A leucine in a surface loop stood out at this site, where three side chains of the starting nanobody gathered around it. The target was a stress-response A/B barrel domain-containing protein from Dickeya, or possibly one domain of it. All structures and binding outcomes described here were computed, and none was measured.

Target sequence: MLFTFKNPYNWSSPAALEAEEITRSHPLHISEIRGWGCGRNITDRAVAADFVVLGMFDTQQDVAAYLVHSNHQVGVEKWKAIAEWNVVDIDLNSDLSHTYGLLRSLGMAGNNCLEVVGD

Starting nanobody: QVQLQESGGGLVQAGGSLRLSCTASGRTDGINRMGWFRQAPGKDREFVAAIAWDDGGTDNAGSVKGRFTISRDNAKNTVYLQMNSLKPEDTAVYYCAALVRDPGLPWFIETYWGQGTQVTVSS

Folding the sequences together gives this model.
Amino acid sequence: MLFTFKNPYNWSSPAALEAEEITRSHPLHISEIRGWGCGRNITDRAVAADFVVLGMFDTQQDVAAYLVHSNHQVGVEKWKAIAEWNVVDIDLNSDLSHTYGLLRSLGMAGNNCLEVVGD
Amino acid sequence: QVQLQESGGGLVQAGGSLRLSCTASGRTDGINRMGWFRQAPGKDREFVAAIAWDDGGTDNAGSVKGRFTISRDNAKNTVYLQMNSLKPEDTAVYYCAALVRDPGLPWFIETYWGQGTQVTVSS
Repeated sequence: MLFTFKNPYNWSSPAALEAEEITRSHPLHISEIRGWGCGRNITDRAVAADFVVLGMFDTQQDVAAYLVHSNHQVGVEKWKAIAEWNVVDIDLNSDLSHTYGLLRSLGMAGNNCLEVVGD
Repeated sequence: QVQLQESGGGLVQAGGSLRLSCTASGRTDGINRMGWFRQAPGKDREFVAAIAWDDGGTDNAGSVKGRFTISRDNAKNTVYLQMNSLKPEDTAVYYCAALVRDPGLPWFIETYWGQGTQVTVSS
């Protein structure tokens, strides 16, 4: 997922810090999450989003359960107030040669669904 | 890369106590957090409690606050769940979880699970 702040929000906003903390804590509360990474944008490029989230799941059913999970929905409501976002969901099994090799180095095996941020 | 073994489950009367243990083995140097989830029959797996491996900060589900206490022994790679004032609704399979930083990508967290231990609280 890629998040872009709405005006006047930025990383100095208390609401942005709260949304980030909730999102970073999702793996503690959502058992369907198998892998999780987050990061703030570090450049000032005009096309750059402000925050990225990378989630890994075993099945599409686990993604569906994550999407409706109450802990995830708290994060959605916090981000909805301050940002717009885009998402892509990919099947790591259909993209095996290069992406799987990288994510296998992460210790992730089997059938996985990955939220990959697209531009 | 990380294996988790739970112990300490069993049958207990309402109002009683149990202590669960979970020991991590394998590549344990990347452990960020450990904790407990539970799954009652016909329900989804739910968060119970977690402890941060670095500073010992704890987080507990509202339904168990004041009754359950999570603790750790970093030297033994072990997390404990002290369950007091047990209720029939606490009956579930309890799963240990570990959030572990990938050694190649330390910004990425992977979740490992134990096989679960049954806790049954009779009325």

Residues were numbered sequentially along each chain, without an antibody scheme. The leucine, target L28, met binder R33, F47 and L99. Nearby, binder D59 hydrogen-bonded to target H29, and framework residues F37, R45 and W113 lay against target S31. The binder's CDR3 followed a target strand, with I109 and T111 making backbone hydrogen bonds to its W36 and R34, while W107 and F108 covered the sheet around target L54.

Trial 1 made L105G in CDR3, removing a leucine with no lasting target contact. The swap was computed to be unfavorable, and no reliable pose emerged. Contacts did not explain this, though glycine may have loosened the loop.

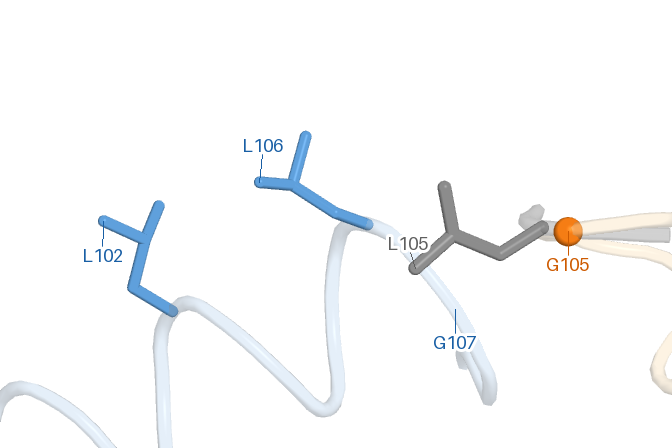
L105G near target L102, L106 and G107, with the old side chain in gray, the new residue in orange and the target's residues in blue. Dashes in these pictures mark polar contacts in a single prediction; the text counts only contacts that most of the models share.

Trial 2, F108E, replaced a ring that rested on target G35, W36, L54 and M56. This was expected to hurt, and the start remained the running best. The variant could not be placed with confidence, plausibly because a carboxylate suited that nonpolar patch poorly.

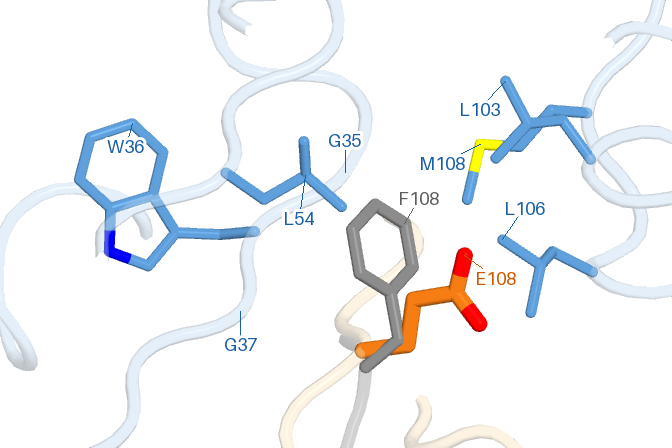
F108E laid onto the earlier pose, by target G35, W36 and L54.

In trial 3, D102L changed a CDR3 aspartate that only grazed target L106 and G107. It was computed to be favorable and became the running best. The leucine lay against target R104, and binder I109 gained packing with target P27 and W36. Losing the charge may have let the loop settle closer.

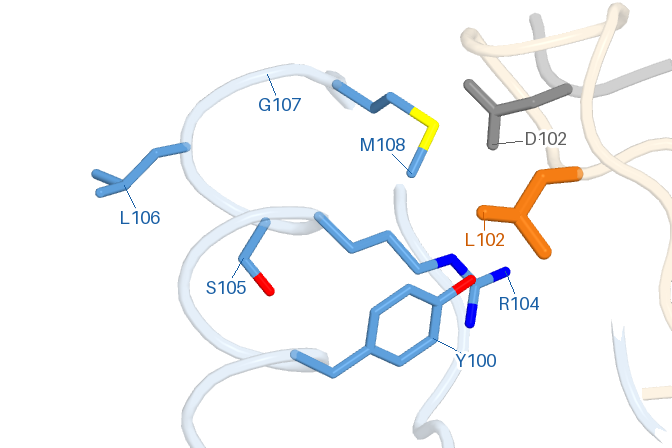
D102L with target R104, L106 and G107.

Trial 4 combined D59V/L102H/F108Y. Binder D59 had hydrogen-bonded to target H29, L102 had touched target R104, and F108 had covered the sheet patch and target Y100. The set was expected to hurt badly and was dropped. With no dependable pose, the lost hydrogen bond and the added polar groups all remained possible causes.

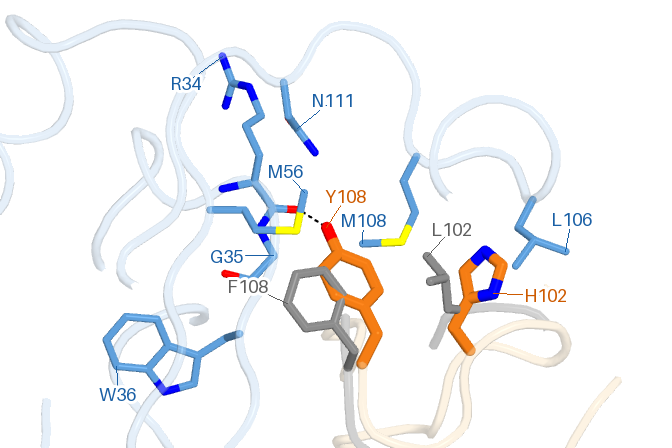
F108Y and L102H near target W36, M56 and L106.

Trial 5, E110G, removed a CDR3 glutamate that formed a salt bridge with target R104. It was computed to be about neutral, so the running best stood. The pose shifted, the glycine brushed target R34 and G35, and binder I109 lost its packing on target P27 and W36, as did F108 on target Y100. The salt bridge was apparently dispensable.

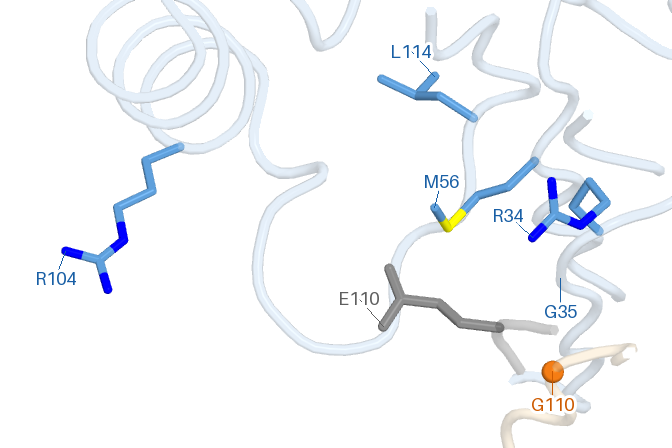
E110G with target R34, G35 and R104.

Trial 6 made L102A/L105F/F108G, where L102 had met target R104, L105 had no persistent partner, and F108 had lain on the sheet. Computed to be strongly unfavorable, it was set aside. No credible pose resulted. Stripping the side chain from position 108 probably uncovered nonpolar surface, though its share could not be separated.

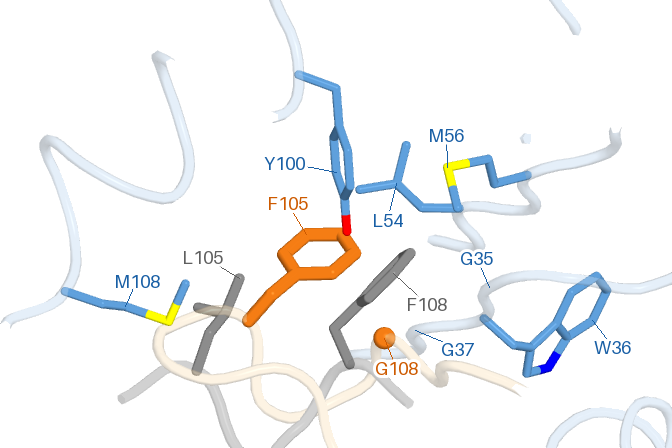
F108G and L105F laid onto the earlier pose, near target W36, L54 and M56.

In trial 7, P103F replaced a CDR3 proline that made no steady contact with the target. The swap was expected to hurt considerably and was not kept. The pose became uncertain, and contacts offered no explanation. Proline's restricted backbone may have helped shape the loop.

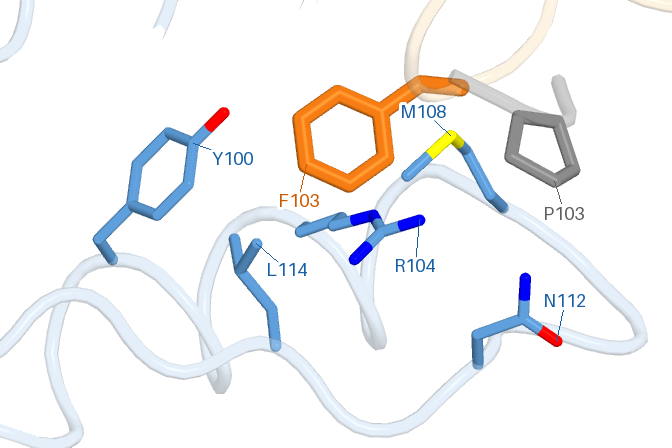
P103F laid onto the earlier pose, near target Y100, R104 and M108.

Trial 8 brought together R33K/I109V/E110M. R33 in CDR1 had leaned on target L28, I109 had touched target P27 and W36, and E110 had paired with target R104. The combination was computed to be favorable, and all three swaps were carried forward. In a shifted pose, K33 still met L28, V109 kept its packing and backbone bond with W36, and M110 reached target R34 and M56, while binder F108 left target Y100. Methionine's flexible, nonpolar chain may have suited the sheet, but no swap was tested alone.

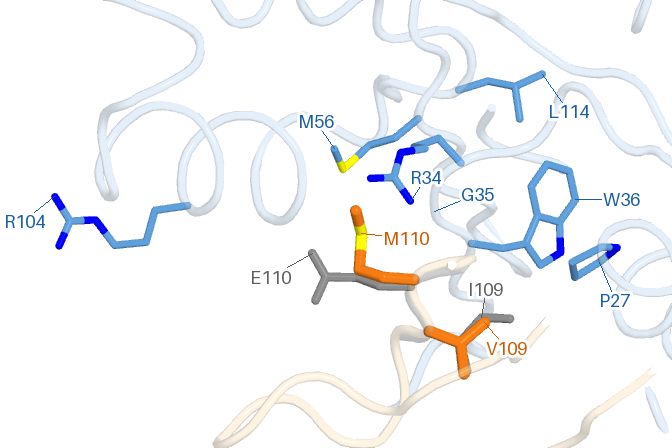
E110M and I109V with target R34, W36 and M56.

Trial 9 was A50F/W107L/F108Y. A50 in CDR2 had scarcely reached target L28, W107 had covered target G37, C38 and L54, and F108 had occupied the adjoining patch. The swaps were expected to hurt severely and were discarded. No trustworthy pose was found, so crowding at position 50 and poorer coverage of the sheet were only guesses.

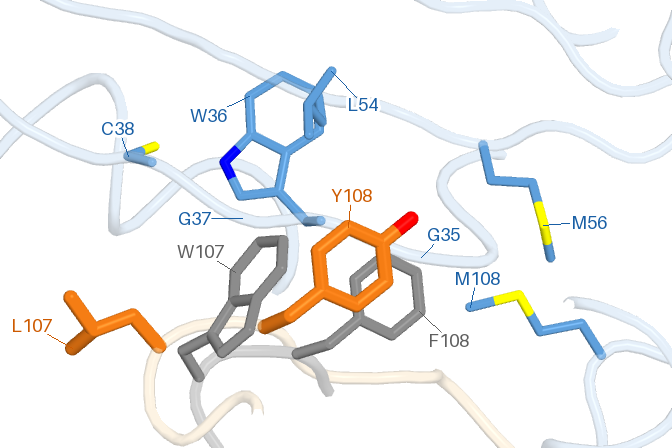
F108Y and W107L with target G37, C38 and L54.

Trial 10, L99H, altered a CDR3 leucine that sat against target P27 and L28. It was computed to be unfavorable, leaving the running best unchanged. Histidine kept both contacts and even added a hydrogen bond to the P27 backbone. That bond perhaps failed to repay the cost of burying a polar ring.

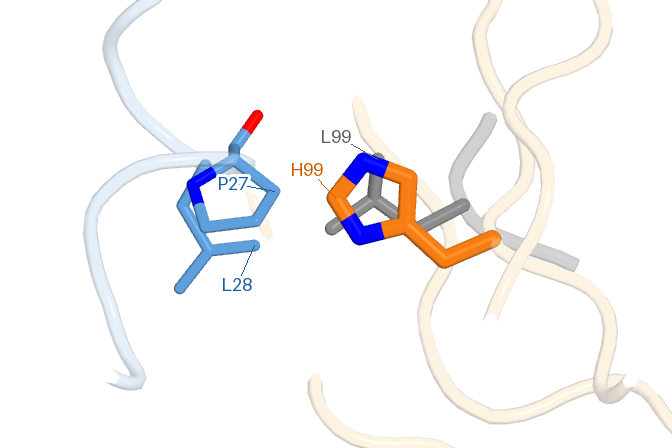
L99H beside target P27 and L28.

In trial 11, F108S took the ring away from target G35, W36, G37, L54 and M56. This was expected to hurt greatly, and phenylalanine stayed. The variant had no well-defined pose, presumably because a small polar side chain could not supply the nonpolar contact.

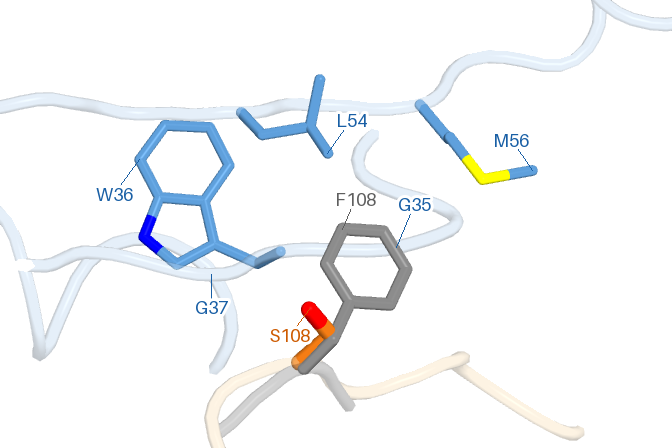
F108S laid onto the earlier pose, over target W36, L54 and M56.

Trial 12, A50N, enlarged the alanine at the edge of target L28. The swap was expected to help and joined the running best. Asparagine packed against L28 and hydrogen-bonded to its backbone, suggesting that a short amide had the reach to satisfy a polar group there.

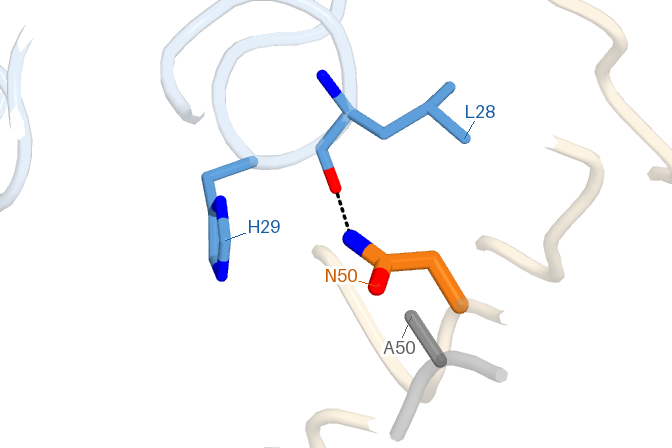
A50N beside target L28 and H29.

Trial 13 made K33F/G35M/F108N. Binder K33 had rested on target L28, binder G35 had skimmed it, and F108 had lain over target G35 to G37 and L54. The outcome was computed to be highly unfavorable, and nothing was retained. The binder could not be positioned reliably. A polar residue at 108 fitted the earlier pattern, but added bulk near L28 could also have mattered.

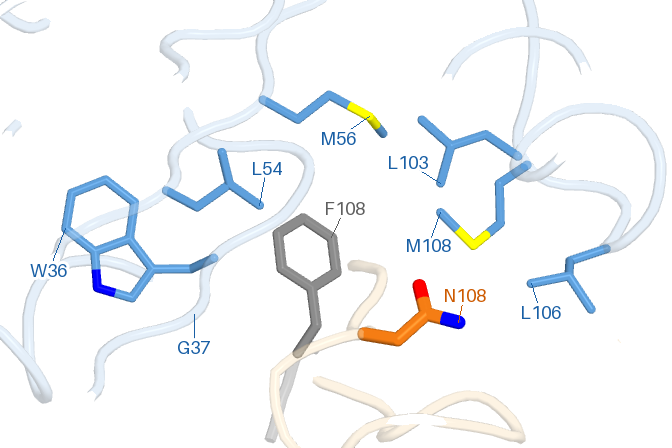
F108N laid onto the earlier pose, by target W36, G37 and L54.

Trial 14 introduced N32D/L99A/T111I. N32 had no regular target partner, L99 had touched target P27 and L28, and T111 had hydrogen-bonded to the target's I33 backbone and to R34. Together they were computed to be favorable and gave the new running best. D32 still had no steady contact, and A99 touched only L28. I111 lost threonine's bond to I33, kept the backbone pairing with R34, and packed against L28, I33 and R34. The smaller residue at 99 may have made room for isoleucine, although the swaps were not separated.

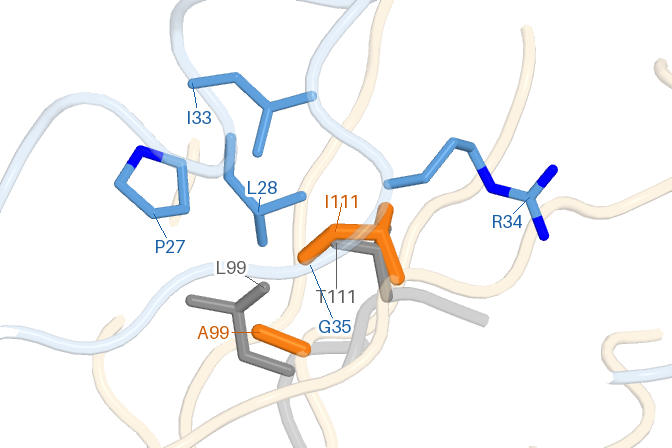
T111I and L99A with target P27, L28, I33 and R34.

In trial 15, L102S/F108V/I111V changed residues that had touched, respectively, target M108, the sheet patch, and target L28, I33 and R34. The set was expected neither to help nor to hurt and was not adopted. S102 and V108 both met target L106, and V111 lost I33. Binder V109 gained target P27, and M110 gained target G35. This repacking may have offset the loss of the ring.

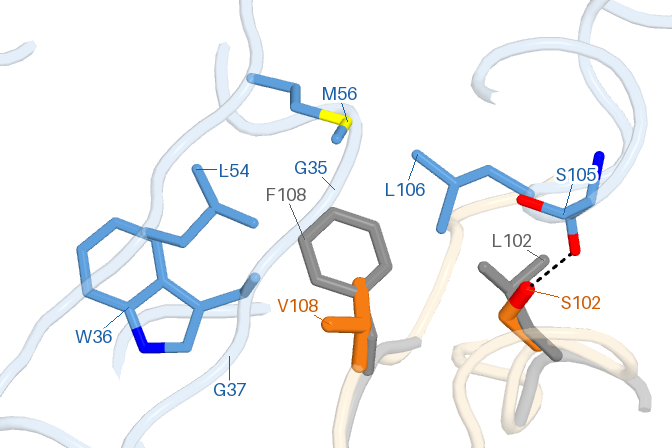
F108V and L102S with target W36, M56 and L106.

The best design overall came from trial 14. It carried N32D/R33K/A50N/L99A/D102L/I109V/E110M/T111I and was computed to be far more favorable than the start, with a confidently predicted interface.

Final nanobody: QVQLQESGGGLVQAGGSLRLSCTASGRTDGIDKMGWFRQAPGKDREFVANIAWDDGGTDNAGSVKGRFTISRDNAKNTVYLQMNSLKPEDTAVYYCAAAVRLPGLPWFVMIYWGQGTQVTVSS

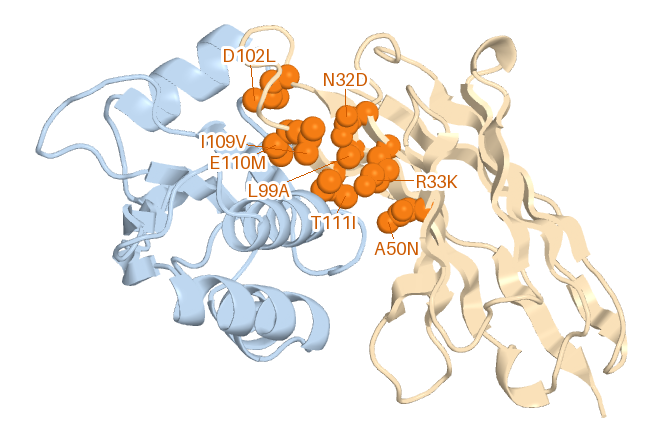
The final complex, with the target in pale blue, the binder in pale orange and side chains that differ from the start as orange spheres.

The predictions favored a CDR3 that paired with target W36 and R34 through the backbones of binder positions 109 and 111, and covered the sheet with nonpolar side chains: W107, F108, V109, M110 and I111. Leucine was preferred to aspartate at binder 102. Around target L28, they favored a hydrogen-bonding asparagine at binder 50 and accepted lysine at 33 and alanine at 99, while binder D59 and the framework held target H29 to S31.

They disfavored charged or small polar residues at binder 108, histidine at 99, phenylalanine in place of P103, and glycine at 105. Tyrosine at 108 appeared only in unfavorable combinations, and valine was tolerated in one, so phenylalanine remained the best-supported choice there.